# Notes on a small helical binder for a Thermaceae DUF4384 domain

## The starting design and how it sits

The target is a DUF4384 domain-containing protein from Thermaceae; the chain below may be one domain of it. The binder is an 87-residue minibinder, built from three helices with a long loop between the first two.

Target sequence: MRRWFPLALLAVLLSSCFPVGRPGVTVGLRFGFDLSPIITRFEPDRGRGASYLVGESVRFVVSLTRAGYVTLVGIDPDGVTYEFDRIFLNPGTHLLSGPPGFRYELRPPRGIQRVRAIYTDTPHPTGFIFRGTYSSEGWDQQTSIYIQRSGSRVRDVAETFFYIR

Starting design: NEELKKLLLELYKETIKDFREYPKKHDPTGITGNIPRPYGEKLEEFIKLMKEFGVSDEEIFKFEQFMKIELYKVAEEVKKEKEEEKQ

A model of the two together, with the target as the first chain:
Amino acid sequence: MRRWFPLALLAVLLSSCFPVGRPGVTVGLRFGFDLSPIITRFEPDRGRGASYLVGESVRFVVSLTRAGYVTLVGIDPDGVTYEFDRIFLNPGTHLLSGPPGFRYELRPPRGIQRVRAIYTDTPHPTGFIFRGTYSSEGWDQQTSIYIQRSGSRVRDVAETFFYIR
Amino acid sequence: NEELKKLLLELYKETIKDFREYPKKHDPTGITGNIPRPYGEKLEEFIKLMKEFGVSDEEIFKFEQFMKIELYKVAEEVKKEKEEEKQ
């Protein structure tokens, strides 16, 4: 076992390479503000990375530690981005199936469907709606803008994905 | 406020009209089909108007929930109309 030997070397690397030590999790650098651990679970009902057919409906399991507003934003396989729901939720685990009387029905394009859940403690931050086609970096920037304009003091972001076949 | 109610009604009628026309020209895509795209632009107009009249964020959120359901109903009506025309 060699885990104990790199400890001193790792400590030096961490002190000189702090932004690299936790990929994609330097909260202040990624979004420009701190995140709170509010969303403890966010996944499609068949599990992260599961497959769905065009025409089927997806549901989302989401768990919150605190009541608040959850905004659901999708990045389609072709990069098209949009908000598709915004919901007030109490603490606990919820199964989100769509607005009353409706379902999150899946349509083309086929491929990897990414979804982001954005928690805010304010009901409606700005009226700003995700739209357009974004790279991964662009999507992070749009999320940061949305949260900053919300005026929310407690905020969190979680991501999941599934395949549309 | 009567002025706000009048402006909201006018914007609502425009929104329903635009929302009925959008899916006639575009195939449904993404999660929930085409519903989110035409809704977003009009929602921004509603929110701006309500904020100018001092409506609270909580009441604006309730209005968003109402509009969401209304537009989903319209989308279902258009879908059924298109299916009936092809039958």

Every structure here was computed, and so was every verdict: better or worse means predicted interface quality, with no experiment behind it.

The starting design met the target along two stretches. Its loop lay against target strands, where Gly30 and Thr32 paired backbone to backbone with Arg107, Pro108 and Glu105, and Ile31 packed on Tyr82, Phe84, Tyr104 and Gln113. Helix 3 supplied most of the rest. Phe61 sat among the target's Tyr69, Arg86, Ile87, Phe88 and Pro123, while Ile69, Tyr72 and Glu76 lined up along Pro99, Pro100 and Phe102. Charged pairs framed these contacts: binder Glu44 with target Arg131, Glu64 with Arg86, Lys68 with Asp85, and Lys79 with Glu105.

In each swap below, the residue changed is the binder's, and each candidate is compared with the best design so far.

## Helix 3 and helix 2

The first candidate combined Glu64→Asp, Tyr72→Trp and Lys73→Ile, all on helix 3. Glu64 held a salt bridge with the target's Arg86, Tyr72 packed on Pro99 and Phe102, and Lys73 only grazed Phe102. By the model it was much less likely to bind, and the start remained the best design so far. No trustworthy placement emerged, so there are no new contacts to read. Tryptophan is bulkier than tyrosine and may not have fitted beside Pro99 and Phe102.

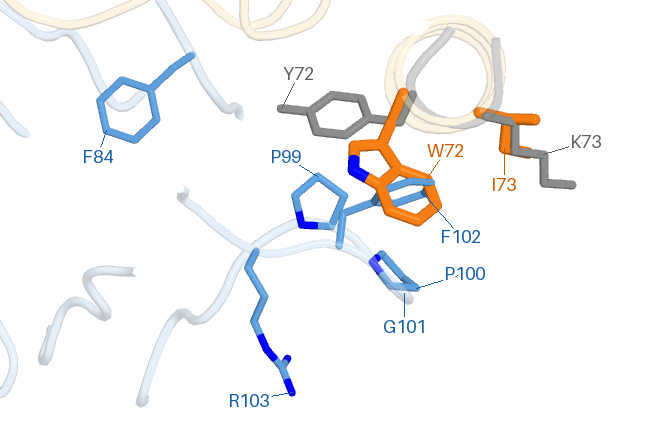
Tyr72→Trp and Lys73→Ile near target Pro99, Pro100 and Phe102, laid onto the earlier pose, with old side chains gray, new ones orange and the target's residues blue. Throughout, dashed lines are the polar contacts of just the one model drawn; some don't hold up in repeat predictions, and the text doesn't count them.

Next came Glu44→Ile and Ile47→Phe on helix 2. Glu44 formed a salt bridge with the target's Arg131, and Ile47 lightly touched Thr126 and Gly127. The pair was predicted to be harmful, and was not kept. Ile44 now packed on Ile129 and Phe47 on Thr126, but the binder shifted. Asn34 gained contacts with Asp76 and Tyr82, while Gly30 and Ile31 lost their backbone hydrogen bonds. An uncharged isoleucine cannot pair with Arg131, which probably contributed.

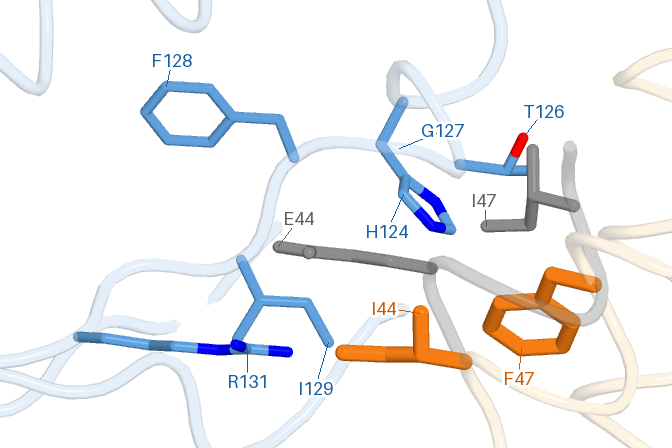
Glu44→Ile and Ile47→Phe near target Thr126, Ile129 and Arg131.

Another candidate carried Thr29→Ile in the loop, with Glu58→Ile and Ile69→Trp on helix 3. Thr29 had only slight contact with the target's Arg107 and Pro108; Glu58 packed on Pro123, and Ile69 on Pro99 and Pro100. It ranked far worse, so the start still stood. The model could not place this version reliably. Tryptophan's extra bulk against the two prolines is a likely cause, though the other swaps may share the blame.

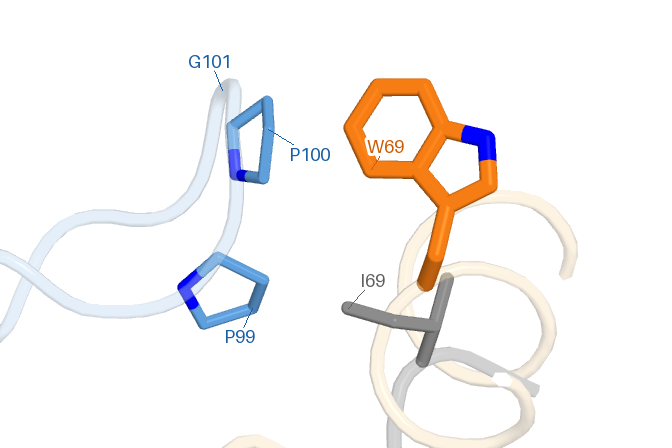
Ile69→Trp near target Pro99, Pro100 and Gly101.

The following candidate paired Phe61→Gln with Lys73→Glu. Phe61 packed on the target's Tyr69, Arg86, Ile87, Phe88 and Pro123, whereas Lys73 barely reached Phe102. Predicted binding was badly impaired, and neither swap was carried forward. Again no dependable pose was found. Glutamine is polar, and probably a poor substitute for an aromatic ring in this largely greasy patch.

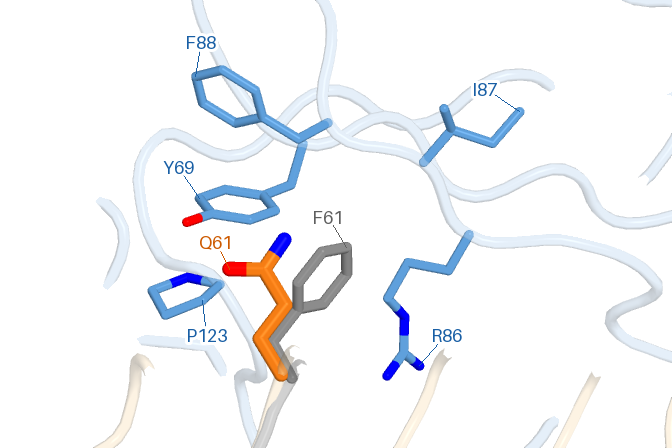
Phe61→Gln near target Tyr69, Arg86, Ile87, Phe88 and Pro123, laid onto the earlier pose.

Glu44→Ala, Glu58→Arg and Ile60→Val were then tried together. Glu44 was the salt-bridge partner of the target's Arg131, Glu58 packed on Pro123, and Ile60 had no steady contact. The model rated the result much less likely to bind, leaving the start in place. The interface could not be modelled with confidence. Alanine removes the negative charge facing Arg131, a plausible part of the loss.

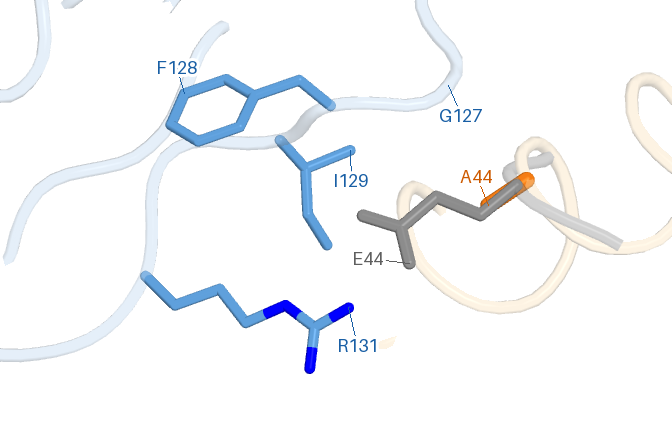
Glu44→Ala near target Phe128, Ile129 and Arg131.

The next three swaps were spread out: Pro36→Phe in the loop, Ile47→Tyr on helix 2 and Gln65→Asn on helix 3. Pro36 packed on the target's Tyr82, Ile47 lightly touched Thr126 and Gly127, and the Gln65 side chain hydrogen-bonded to the backbone of Arg86. This candidate ranked far worse and was dropped. The pose moved, and all three new residues made only glancing contact, with Glu83, Gly127 and Arg86 respectively. Ile69 also came away from Pro100. Asparagine is shorter than glutamine, and may not have reached far enough to keep the hydrogen bond.

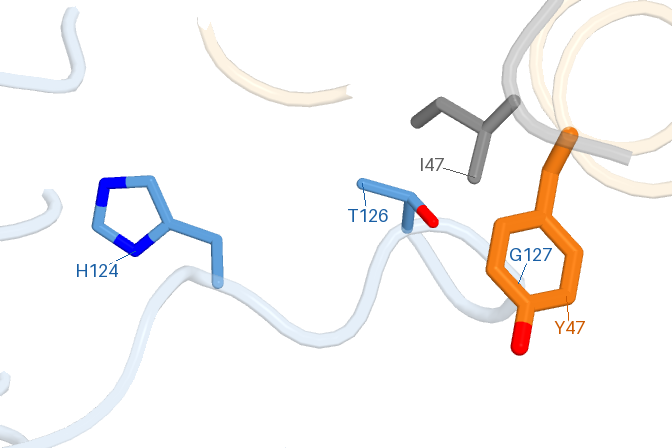
Ile47→Tyr near target His124, Thr126 and Gly127.

## The end of helix 1 and the start of the loop

Here the swaps were Pro23→Asp, at the end of helix 1, and Asp27→Glu, in the loop. Neither original residue had a steady contact with the target. The pair was predicted to improve binding, and both swaps were carried forward in a new best design so far. Asp23 and Glu27 still touched nothing. Elsewhere, Asn34 now packed on the target's Tyr82, Ile69 on Phe102, and the Tyr72 side chain hydrogen-bonded to the backbone of Phe84. The contacts do not show how such distant swaps would bring this about.

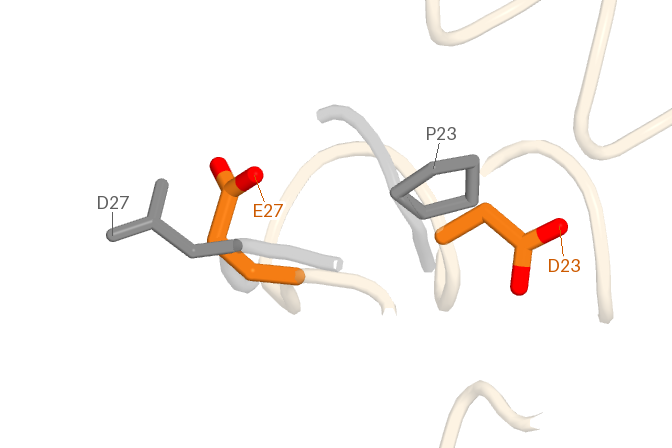
Pro23→Asp and Asp27→Glu, with no target residue close enough to be drawn.

## The loop and helix 3

On that new background, Gly30→Met was combined with Lys68→Tyr and Tyr72→Arg. Gly30 paired through its backbone with the target's Arg107 and Pro108. Lys68 had a salt bridge with Asp85, a hydrogen bond to the backbone of Arg86 and packing on Pro99; Tyr72 packed on Pro99 and Phe102 and bonded to the backbone of Phe84. The model judged this candidate much less likely to bind, and the best design so far was unchanged. Its placement was too uncertain to read. Methionine adds bulk where glycine had no side chain, which may have disturbed the strand-like pairing.

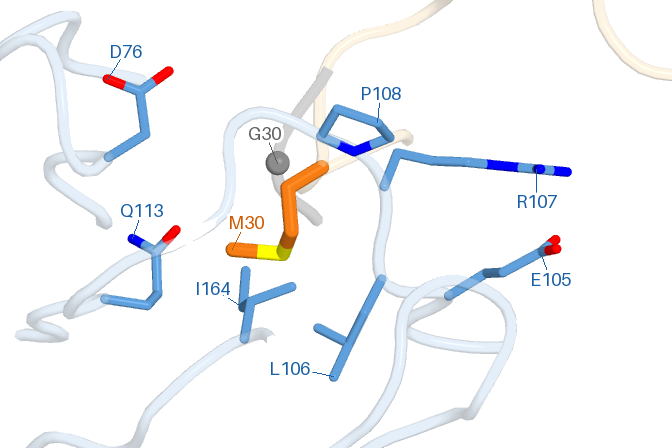
Gly30→Met near target Glu105, Arg107, Pro108 and Gln113.

Ile31→Met, Lys68→Asn and Glu76→Gln followed. Ile31 bonded through its backbone to the target's Tyr82 and packed on Phe84, Tyr104 and Gln113; Lys68 had the contacts just described, and Glu76 packed on Phe102. The trio was predicted to be very harmful and was set aside. Met31 kept its backbone bond and touched more of the target, including Phe60 and Leu106. Asn68, however, only brushed Phe102, Gln76 lost contact, and Ile69 and Tyr72 gave up contacts of their own. Asparagine carries no charge to pair with Asp85, a probable weakness.

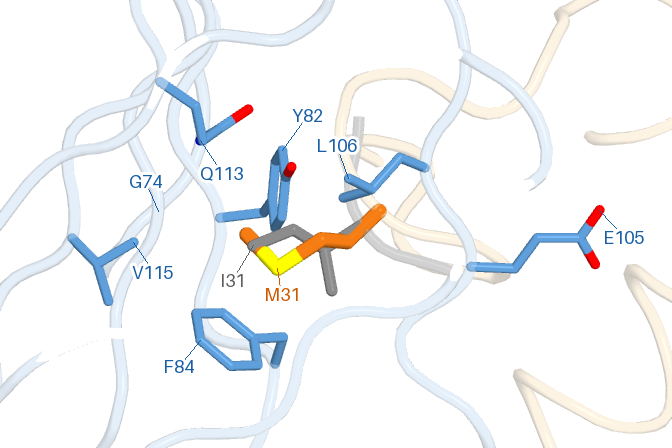
Ile31→Met near target Tyr82, Phe84, Leu106 and Gln113.

A loop-only candidate joined Pro28→Lys to Gly30→Ile. Pro28 had slight contact with the target's Arg107, and Gly30 paired with Arg107 and Pro108. It ranked far worse, and neither swap was kept. The model gave no reliable arrangement. Lysine brings a positive charge towards Arg107, which would be expected to repel it, but Ile30 could equally be at fault.

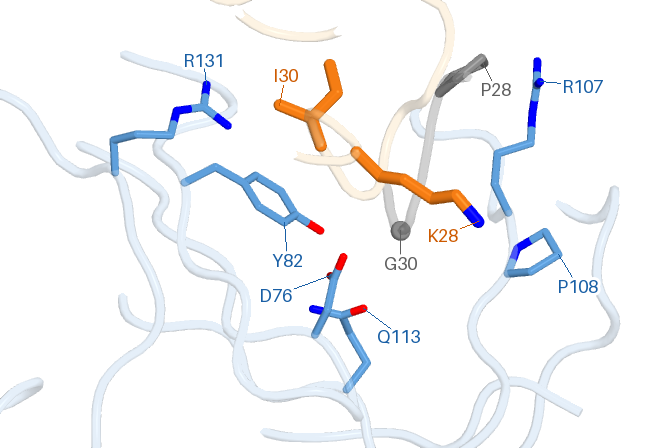
Gly30→Ile and Pro28→Lys near target Arg107, Pro108 and Gln113, laid onto the earlier pose.

On helix 3, Ile60→Thr was tried alongside Phe61→His. Ile60 had no steady contact, while Phe61 still packed on the target's Tyr69, Arg86, Ile87, Phe88 and Pro123. Binding was predicted to be severely impaired, so the best design so far held. Thr60 remained without contact, and His61 kept only Tyr69 and Arg86. Histidine is smaller and more polar than phenylalanine, which may explain the lost packing.

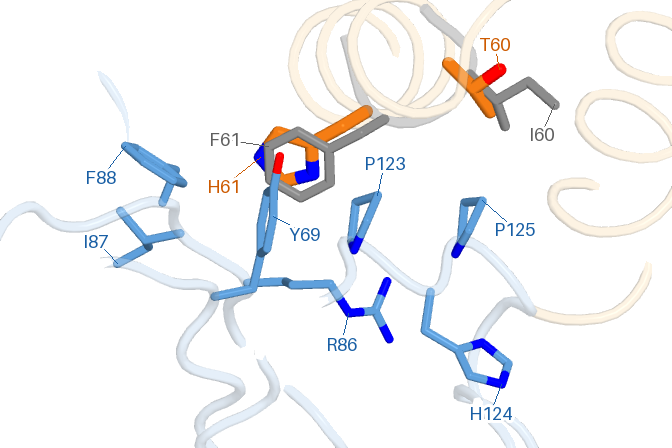
Phe61→His and Ile60→Thr near target Tyr69, Arg86, Ile87, Phe88 and Pro123.

Ile31→Ser was combined with Lys68→Tyr. The first residue packed on the target's Phe84, Tyr104 and Gln113; the second bridged to Asp85. Together they made binding much less likely, by the model, and went no further. No pose could be trusted. Serine is small and polar, so it probably offers little to the aromatic residues Ile31 had covered, while tyrosine lacks lysine's charge.

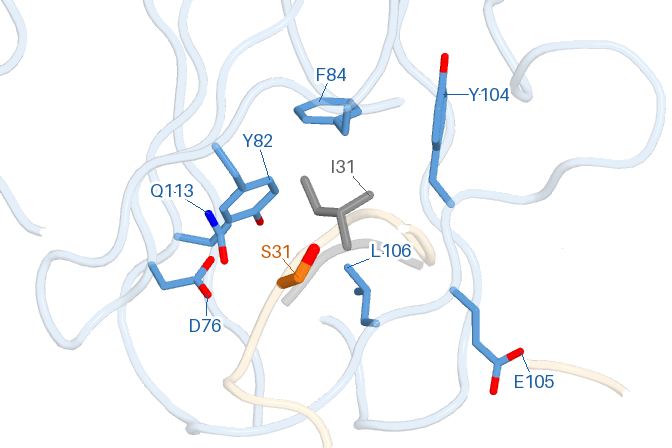
Ile31→Ser near target Tyr82, Phe84, Tyr104 and Gln113.

Three neighbors changed next: Pro28→Leu, Thr29→Val and Gly30→Asn. Pro28 and Thr29 had only light contacts, including with the target's Arg107, and Gly30 made its backbone pairs with Arg107 and Pro108. The candidate ranked far worse and was rejected. Yet Val29 packed on Tyr82, and Asn30 gained hydrogen bonds to Asp76, Pro109 and Gln113 while keeping its pairing with Arg107. The contacts do not explain the drop.

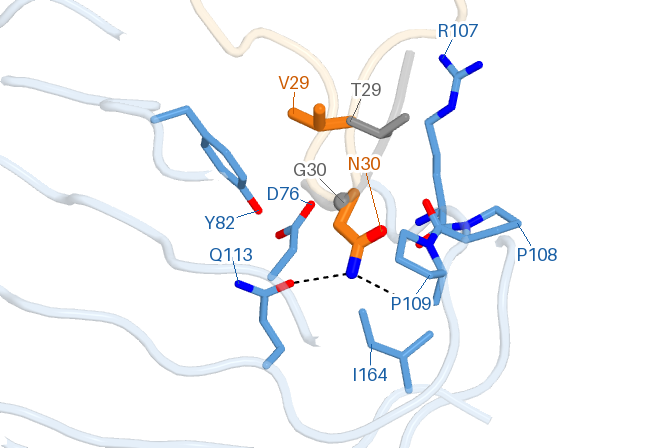
Gly30→Asn and Thr29→Val near target Asp76, Tyr82, Arg107, Pro109 and Gln113.

Thr32→Leu, Asn34→Val and Asp57→Glu came next. Thr32 packed on the target's Tyr104 and paired with the backbone of Glu105, Asn34 packed on Tyr82, and Asp57 on Pro123 and His124. The set was predicted to be harmless, no better and no worse, and was not carried forward. Leu32 kept the pairing and spread over Phe84, Pro99, Arg103 and Tyr104; Val34 stayed on Tyr82, and Glu57 bonded to His124. Glu76 lost Phe102, which may have offset leucine's wider greasy contact.

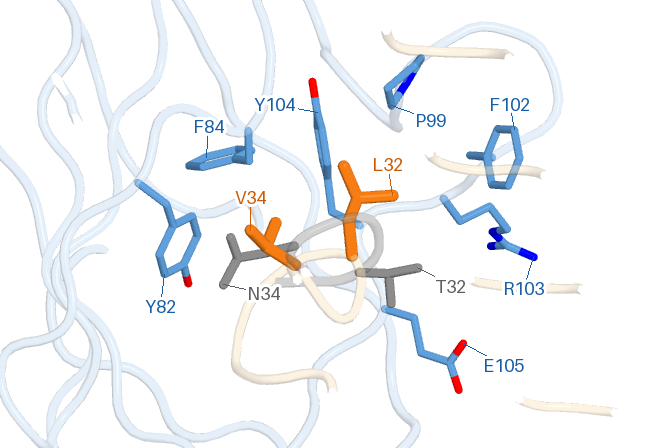
Thr32→Leu and Asn34→Val near target Tyr82, Phe84, Arg103 and Tyr104.

The next candidate held Asn34→Gln, Arg37→Ala and Glu64→Phe. Asn34 packed on the target's Tyr82, Arg37 bonded through its backbone to Arg131, and Glu64 bridged to Arg86. It ranked about level with the best design so far, which was retained. Gln34 stayed on Tyr82, Ala37 barely met Arg131, and Phe64 exchanged its salt bridge for packing on Pro125. That greasy contact may have made up for the lost charge pair.

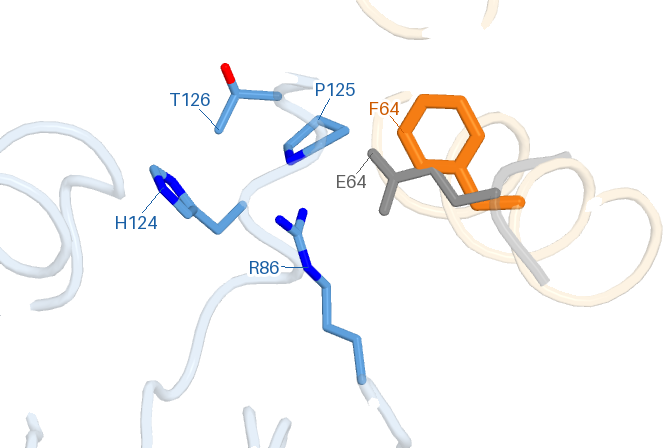
Glu64→Phe near target Arg86, His124 and Pro125.

Ile31→Phe, Asn34→Val and Phe61→Lys were then combined. Ile31 packed on the target's Phe84, Tyr104 and Gln113, Asn34 on Tyr82, and Phe61 on the patch around Ile87 and Phe88. The model made this one far less likely to bind, and nothing was kept. It had no dependable pose. Lysine at 61 puts a charge where an aromatic ring had packed, a likely contributor.

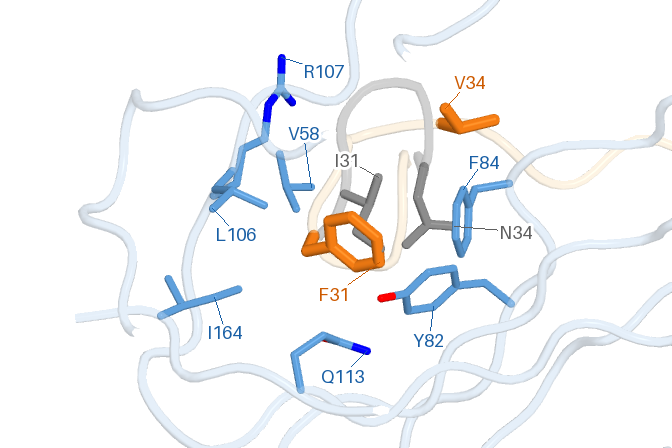
Ile31→Phe and Asn34→Val near target Tyr82, Phe84, Leu106 and Gln113.

## Helix 2 and its borders

Arg37→Lys and Glu41→Arg on helix 2 were joined by Gln65→Glu on helix 3. Arg37 bonded through its backbone to the target's Arg131, Glu41 grazed Ile129, and the Gln65 side chain bonded to the backbone of Arg86. The candidate ranked worse, and the best design so far stayed. Lys37 and Arg41 had no steady contact, and Glu65 only skimmed Arg86 and Ile87. Arg41 adds positive charge in the neighborhood of Arg131, which is likely unfavorable.

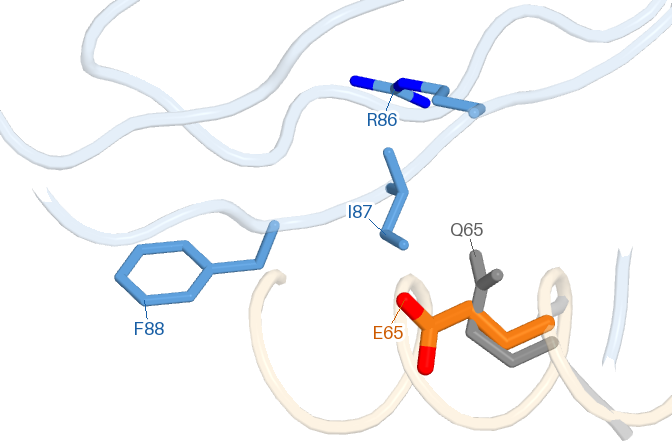
Gln65→Glu near target Arg86, Ile87 and Phe88.

Asn34→Lys in the loop was tested with Arg37→Gly and Glu41→Asp on helix 2. Asn34 packed on the target's Tyr82, Arg37 made its backbone bond to Arg131, and Glu41 lightly touched Ile129. The trio was predicted to be helpful, and all three swaps were carried forward. Lys34 still packed on Tyr82, Gly37 kept the backbone bond, and Asp41 formed a salt bridge with Arg131. Gly30 lost its pairing with Arg107, and Tyr72 its bond to Phe84. The new pairing of opposite charges at Asp41 is a reasonable, unisolated explanation.

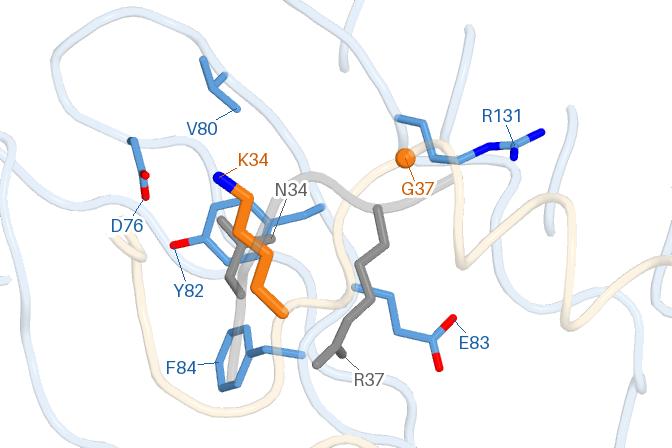
Asn34→Lys and Arg37→Gly near target Tyr82, Glu83 and Arg131.

## The final complex

That last candidate was the best overall. It differs from the start by Pro23→Asp, Asp27→Glu, Asn34→Lys, Arg37→Gly and Glu41→Asp, and the model ranks it far better than the start, with a confidently predicted interface.

Final design: NEELKKLLLELYKETIKDFREYDKKHEPTGITGKIPGPYGDKLEEFIKLMKEFGVSDEEIFKFEQFMKIELYKVAEEVKKEKEEEKQ

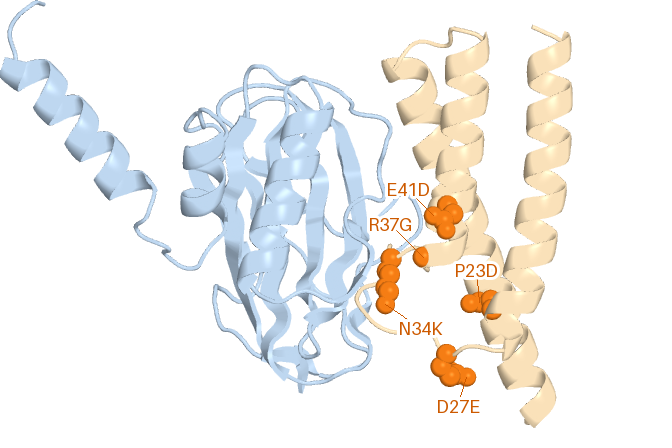
The whole final complex, target pale blue and binder pale orange, with side chains that differ from the start as orange spheres.

## What this target wants from a binder

Every candidate combined swaps, so these lessons are what the predictions favor, not proof for any single residue.

On helix 3, they favor a large aromatic side chain at 61, against the target's Tyr69, Arg86, Ile87 and Pro123. Glutamine, histidine and lysine there all appeared in much worse candidates. Further along, Ile69 and Tyr72 suit the Pro99, Pro100 and Phe102 surface; tryptophan at either position, or arginine at 72, came with large losses. Lysine at 68 is worth keeping near the target's acidic Glu83 and Asp85, and glutamine at 65 for its bond to the backbone of Arg86.

In the loop, the predictions favor isoleucine at 31, over Phe84, Tyr104 and Gln113, and glycine at 30, where the backbone does the work. Every replacement tried at either position accompanied a large drop. Position 34 is more forgiving: valine and glutamine each appeared in a harmless set, and lysine in a helpful one. Leucine at 32 also looked tolerable.

Near Arg131, negative charge on helix 2 is favored: Asp41 pairs with it in the final design, while candidates that lost Glu44 or gained Arg41 ranked worse. Position 37 seems to need little side chain, since glycine kept the backbone bond.

What to avoid is bulk at Gly30, polar or charged groups in place of Phe61, and positive charge added facing Arg131. Counting contacts is not enough either: Met31 and Asn30 both gained some in candidates that ranked far worse. Finally, Asp23 and Glu27 came with an improvement without touching the target, for reasons that remain open.